Scientist: This site mixes an exposed strand edge, which offers backbone hydrogen bonds, with greasy side chains and charged arginines. How does a small protein satisfy them together? The target is a PD(D/E)XK endonuclease domain-containing protein from Methanomicrobiales.

Target sequence: MGSHMKTHAQQTKAGRRNYGQNYQRGRGAEGRAAAILRRDGWSVNISPGSRGSADLIARKGTRVRRIQVKAIGSRDIRTVEAARRRVQGKPFNVSRGREVWLYSAGTWYRFTT

Starting minibinder: MLRLRNPARADREFPRARRRAEDVEITAVRVRLGGRTRDAFVLRVTVRDGSRTRDRYFLMDGGRALAALSREAYEALVREARAR

The two are predicted to dock like this:
Amino acid sequence: MGSHMKTHAQQTKAGRRNYGQNYQRGRGAEGRAAAILRRDGWSVNISPGSRGSADLIARKGTRVRRIQVKAIGSRDIRTVEAARRRVQGKPFNVSRGREVWLYSAGTWYRFTT
Amino acid sequence: MLRLRNPARADREFPRARRRAEDVEITAVRVRLGGRTRDAFVLRVTVRDGSRTRDRYFLMDGGRALAALSREAYEALVREARAR
């Protein structure tokens, strides 16, 4: 598999269970998010999270951003609310200084402030 | 700046932008609509346009686009939300 995805190509045969692919996409999404932030001048530490998510702590000077990154499976997420609900099933309550970045099918959905 | 622009334009443009989006930045805002203040979202949708990207901006009520926004209107709403 793997070879025809436009973004980070990722596929397997025996492990085609959504769980396995979601886990691999989650790890790739963390690296992608860190690369984006580092390209923008941020120093980034990655703290492993649970359930296929991670907390990134990005620092630039005195500024600090905490970003939760999660990959969503191959299902296409077309609405803002659907993407947000997939993150935690919670009302929109991202506090100042904490962000949620969802990666799905080549698109970032970033919840800030 | 709480003007609703042509809603039919938003209904037409948002699905196109979403399908081509590389990045969607989502900000919770409170806006005054019809004399009432409501919770809503504003989006910055970044789409690939050849070798460059373009941003499109929308005011959302849940999953429905209420208006396409100018960059200036979007920035004003975000600035107000972050000052809270």

Colleague: The structures are models, so every effect on binding is a prediction too. Initially, the binder's first strand pairs with the target's strand around W108 to T112, while its first helix and second strand reach the target's helix and F92 loop.

Scientist: The first trial makes the binder replacements D23->E and I26->V. What do the original residues touch?

Colleague: D23 forms a salt bridge with target R110, and I26 rests against target V80, Y109, R110 and F111. The pair is predicted to weaken binding. E23 keeps the bridge and V26 keeps the backbone pairing, but valine packs only against F111, and binder E25 loses its hydrogen bond to target T112. The shorter side chain may underfill this hydrophobic patch.

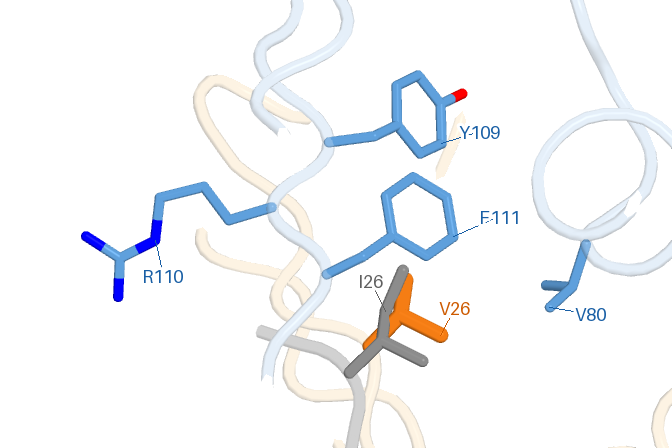
Binder I26->V near target V80, Y109, R110 and F111, with the old side chain gray, the new one orange and target residues blue. Only one of the repeated predictions is pictured each time, with dashes for its possible hydrogen bonds; only those that persist from model to model count as bonds in the text.

Scientist: What about A21->V with I26->P?

Colleague: A21, in a loop, hydrogen-bonds through its backbone to target T107, and I26 pairs with the backbone of target R110 and T112. The predicted loss is large, and no reliable bound arrangement emerges. Proline lacks the amide hydrogen used in strand pairing, which makes it the likelier cause, though valine may contribute.

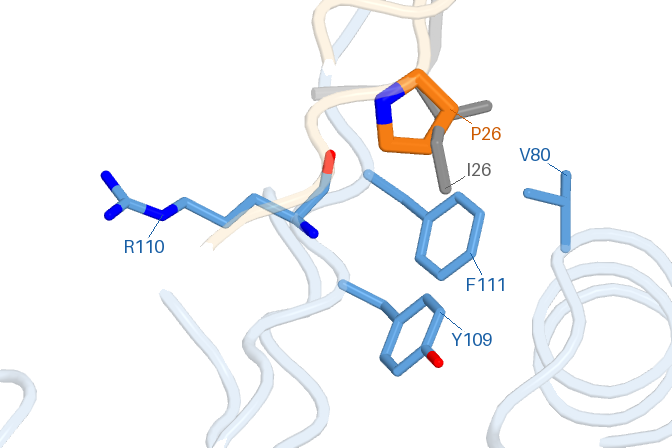
Binder I26->P beside target V80, Y109, R110 and F111.

Scientist: And D23->E with E25->H?

Colleague: Both original acids form salt bridges with target R110, and E25 also hydrogen-bonds to target T112. This design is predicted to bind worse. E23 retains its bridge, whereas H25 merely lies against R110. Losing the polar contacts at 25 is a plausible cause, but E23 also appears in the first trial and cannot be cleared.

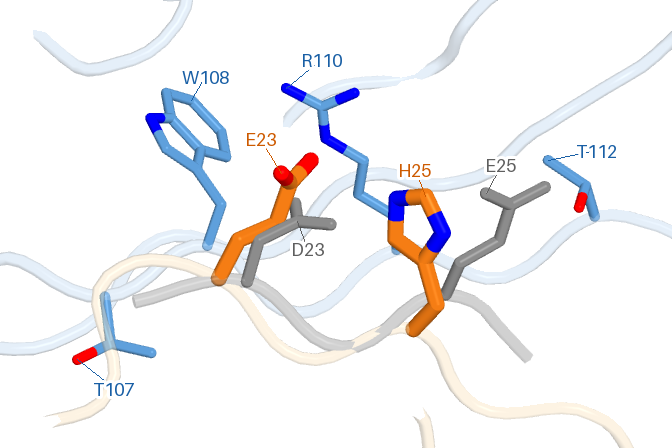
Binder D23->E and E25->H with target T107, W108, R110 and T112.

Scientist: How do E22->K and A83->V fare?

Colleague: Loop residue E22 makes a backbone hydrogen bond with target W108, while A83, in the second helix, has no lasting contact. Predicted binding is essentially unchanged. K22 keeps that bond and V83 stays off the interface. Reversing the charge at 22 is probably tolerated because the contact uses the backbone.

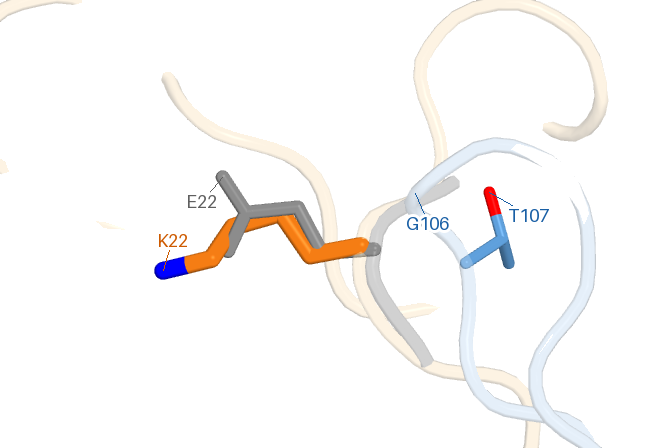
Binder E22->K near target G106 and T107.

Scientist: What happens with F41->V and R82->Q?

Colleague: F41, on the second strand, leans on target F92, and R82 grazes target T112 and T113. The result is about level by the score. V41 only brushes target R84, and Q82 makes no stable contact. New contacts elsewhere, including a hydrogen bond from binder R18 to target Y109, may offset the missing ring.

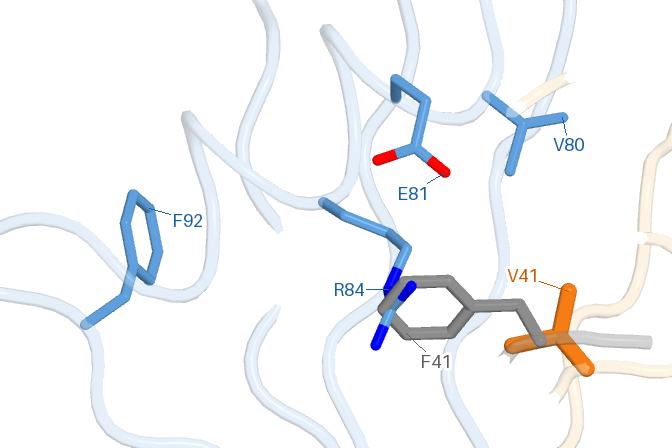
Binder F41->V among target V80, E81, R84 and F92.

Scientist: Suppose the starting design takes E22->P and D39->N.

Colleague: E22 has its backbone bond to target W108, and D39, on the second strand, has no persistent contact. Together the replacements are predicted to strengthen binding, and this design becomes the incumbent. P22 keeps the bond, presumably through its carbonyl, while N39 still makes no lasting contact. Binder R18 gains packing and a hydrogen bond with target Y109, and binder E25 settles against target T112. Proline may stiffen the loop leading into the strand, but neither replacement is tested alone.

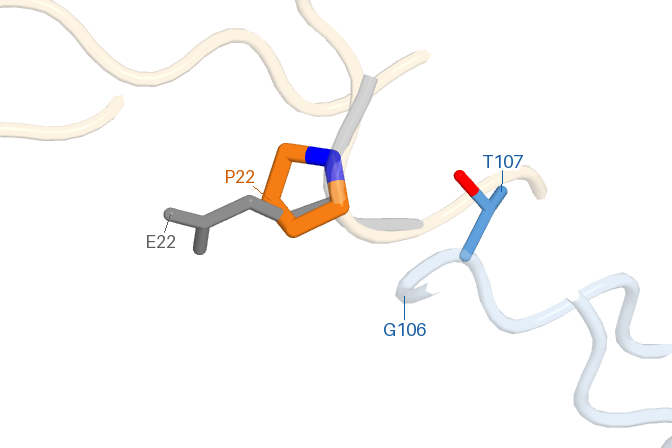
Binder E22->P next to target G106 and T107.

Scientist: On that incumbent, what do F41->L and G62->E do?

Colleague: Here F41 contacts target V80 and R84, and loop residue G62 lightly touches target E81 and R84. They are predicted to diminish binding sharply. The binder docks differently, with L41 against target F92 and E62 making no stable contact. Since valine is tolerated at 41 earlier, suspicion falls on glutamate, which could strain the loop or repel target E81.

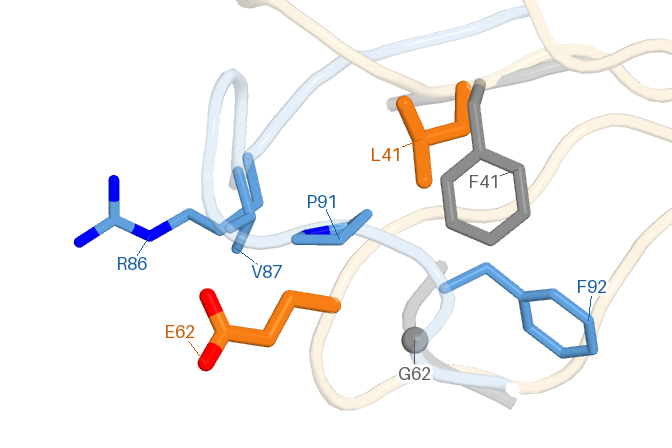
Binder F41->L and G62->E near target R86, V87, P91 and F92, with the old binder laid onto the new pose.

Scientist: What is the outlook for I26->T with G63->A?

Colleague: I26 sits against target Y109 and F111, and loop residue G63 just reaches target E81. This variant is predicted to bind far worse, with no dependable docking to inspect. Threonine would bring a hydroxyl into a hydrophobic patch, and alanine could restrict a turn that needs glycine. Either might be responsible.

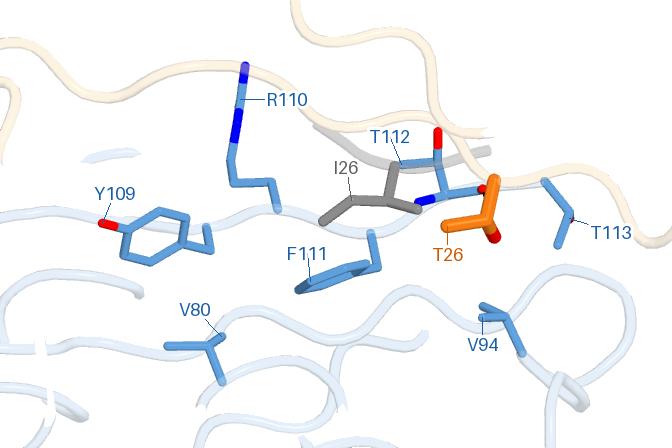
Binder I26->T with target V80, Y109, F111 and neighboring residues.

Scientist: And L43->Y on its own?

Colleague: L43, on the second strand, packs against target V80. The replacement brings a predicted gain and is carried forward. Y43 lies against target I77 and hydrogen-bonds to target E81. Binder F14 and R18 also reach I77, and R18 bonds to the backbone of target R75, although binder F41 leaves target R84. Tyrosine seems to suit this helix by offering a ring to its hydrophobic part and a hydroxyl to its acid.

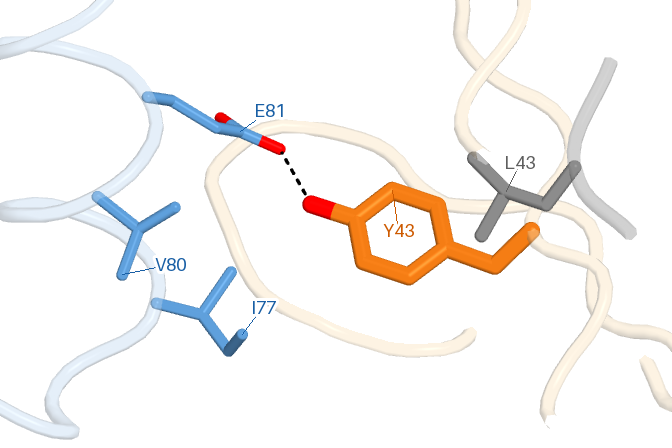
Binder L43->Y beside target I77, V80 and E81.

Scientist: What comes of adding R18->H and V24->I?

Colleague: R18, in the first helix, contacts target R75, I77 and Y109. V24 pairs with the backbone of target W108 and R110 and touches Y109. The combination is predicted to boost binding, so it becomes the incumbent. H18 keeps those partners and adds packing against R75, while I24 extends to target T107. Binder R19, F41 and R84 gain contacts with target R75, F111 and R96, respectively. Less positive charge beside R75 and fuller packing at 24 could both help, so the credit stays with the pair.

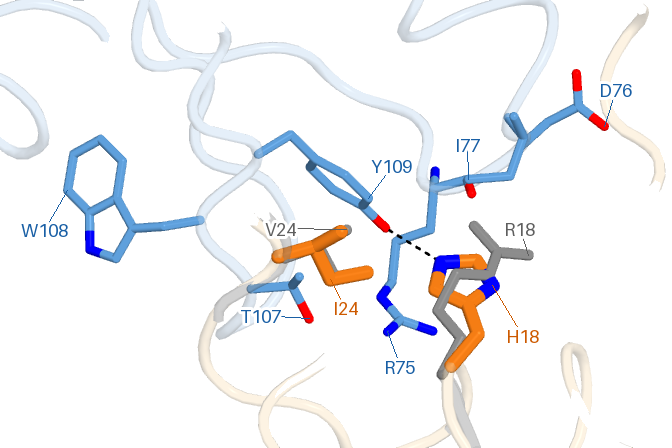
Binder R18->H and V24->I with target R75, I77, T107, W108 and Y109.

Scientist: How about R20->S and A28->E?

Colleague: Loop residue R20 skims target R75, and A28, on the first strand, touches target F92. There is little predicted change, and the incumbent stays. S20 still skims R75. E28 forms a salt bridge with target R84, but both it and binder F41 lose F92, so the new bridge may simply compensate for lost packing.

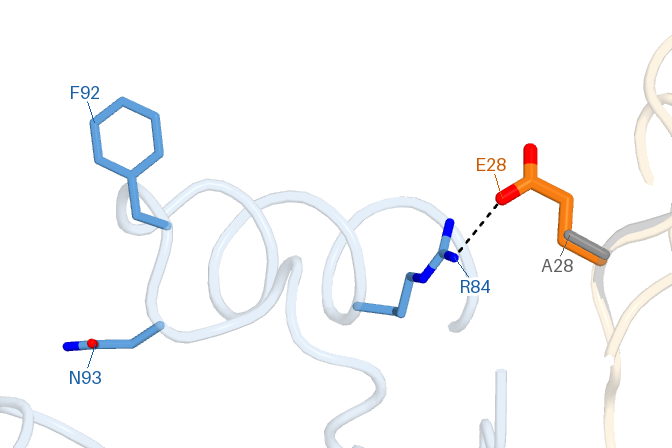
Binder A28->E near target R84, F92 and N93.

Scientist: What if R20->P accompanies I24->V?

Colleague: R20 has only that glancing contact with target R75, while I24 packs against target T107 and Y109. The result is far inferior by the score, and its placement on the target is uncertain. Earlier designs dock with valine at 24, and serine is tolerated at 20, so proline distorting the loop is the more likely explanation.

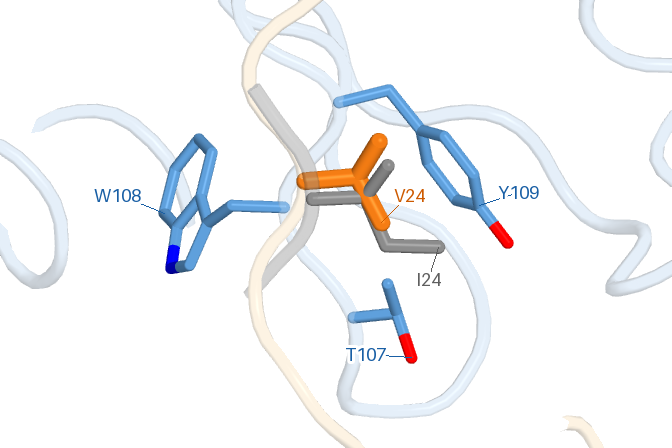
Binder I24->V beside target T107, W108 and Y109.

Scientist: Where do A28->V and G63->M lead?

Colleague: A28 rests on target F92, and G63 lies lightly against target I77, R78 and E81. They are predicted to weaken binding greatly. V28 only grazes target P91. M63 packs against I77 and E81, but binder F14 and F41 lose those respective partners, and binder H18 loses its packing on target R75. Methionine may crowd out existing contacts, though valine's share is unresolved.

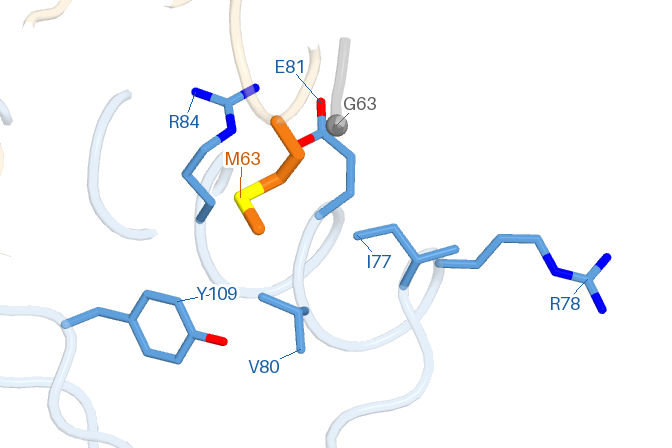
Binder G63->M among target I77, R78, V80, E81, R84 and Y109.

Scientist: What do the models make of D23->N with I26->R?

Colleague: D23 has its salt bridge to target R110, and I26 covers target Y109 and F111. A large loss is predicted. N23 hydrogen-bonds to R110 instead. R26 keeps the strand pairing and forms a salt bridge with target E81, but leaves Y109 and approaches the positive target R84. Binder E25 also loses its bridge to R110 and its bond to target T112. Charge probably fits poorly at 26, and leaving R110 without either bridge may add to the cost.

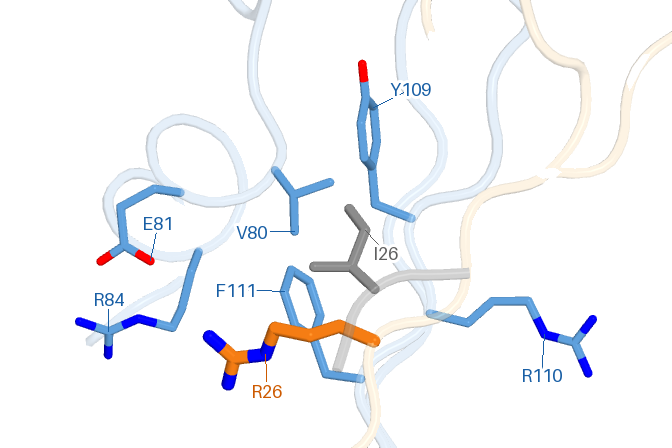
Binder I26->R with target V80, E81, R84, Y109, R110 and F111.

Scientist: And the aromatic replacements R20->Y and D23->W?

Colleague: R20 brushes target R75, and D23 pairs its charge with target R110. Predicted binding holds roughly steady, so neither is kept. Y20 makes no lasting contact, while W23 spreads over target W101, W108 and R110. That packing may balance the missing salt bridge and the hydrogen bonds that binder E25 and T27 lose with target T112.

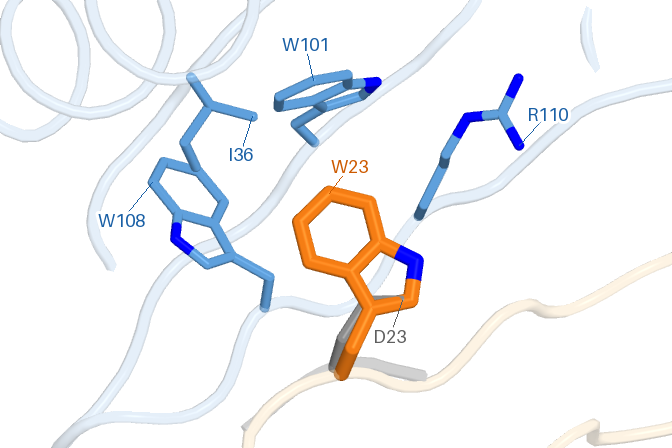
Binder D23->W near target I36, W101, W108 and R110.

Scientist: What follows from R19->H and F41->Y?

Colleague: R19, in the first helix, bonds through its backbone to target R75, and F41 contacts target E81, F92 and F111. The design is predicted to bind about as well as the incumbent, which stays. H19 and Y41 preserve those contacts. Y41 adds a hydrogen bond to the F92 backbone, perhaps offset by binder R84 losing its bond to target R96.

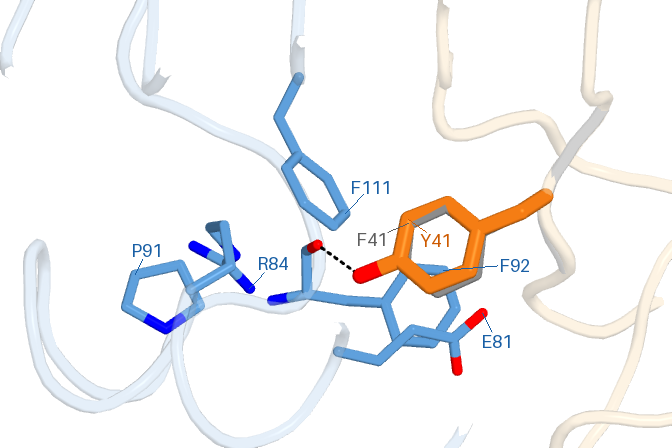
Binder F41->Y among target E81, R84, P91, F92 and F111.

Scientist: Which design is best overall?

Colleague: The one carrying R18->H, E22->P, V24->I, D39->N and L43->Y. It is predicted to bind far better than the start, and its interface is modeled with confidence.

Final sequence: MLRLRNPARADREFPRAHRRAPDIEITAVRVRLGGRTRNAFVYRVTVRDGSRTRDRYFLMDGGRALAALSREAYEALVREARAR

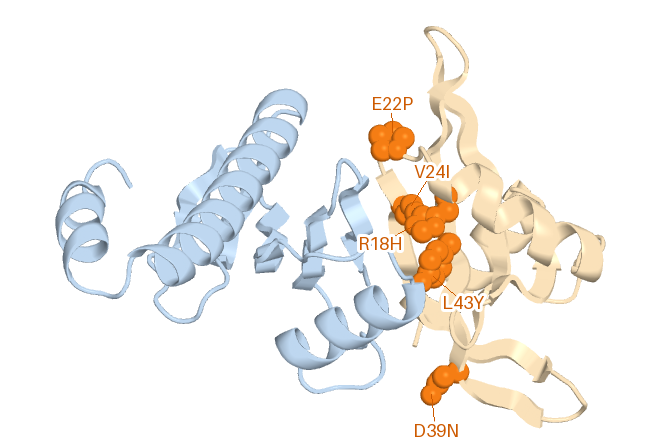
The whole final complex, with the target pale blue, the binder pale orange and side chains that differ from the start as orange spheres.

Scientist: So what does this target want from a binder?

Colleague: The predictions favor unbroken backbone pairing from binder positions 21 to 26 along target T107 to T112. Isoleucines at 24 and 26 cover target Y109 and F111, while acids at 23 and 25 meet target R110, although tryptophan appears tolerable at 23. Tyrosine at 43 has the clearest individual support, engaging target I77 and E81. Histidine at 18 and proline at 22 belong to favorable pairs, and either phenylalanine or tyrosine fits at 41 beside target F92.

The predictions argue against shortening position 26 or making it polar, against proline at 20 or 26, and against replacing the glycines at 62 and 63, though all these warnings come from paired replacements. They favor new contacts that leave the existing ones in place.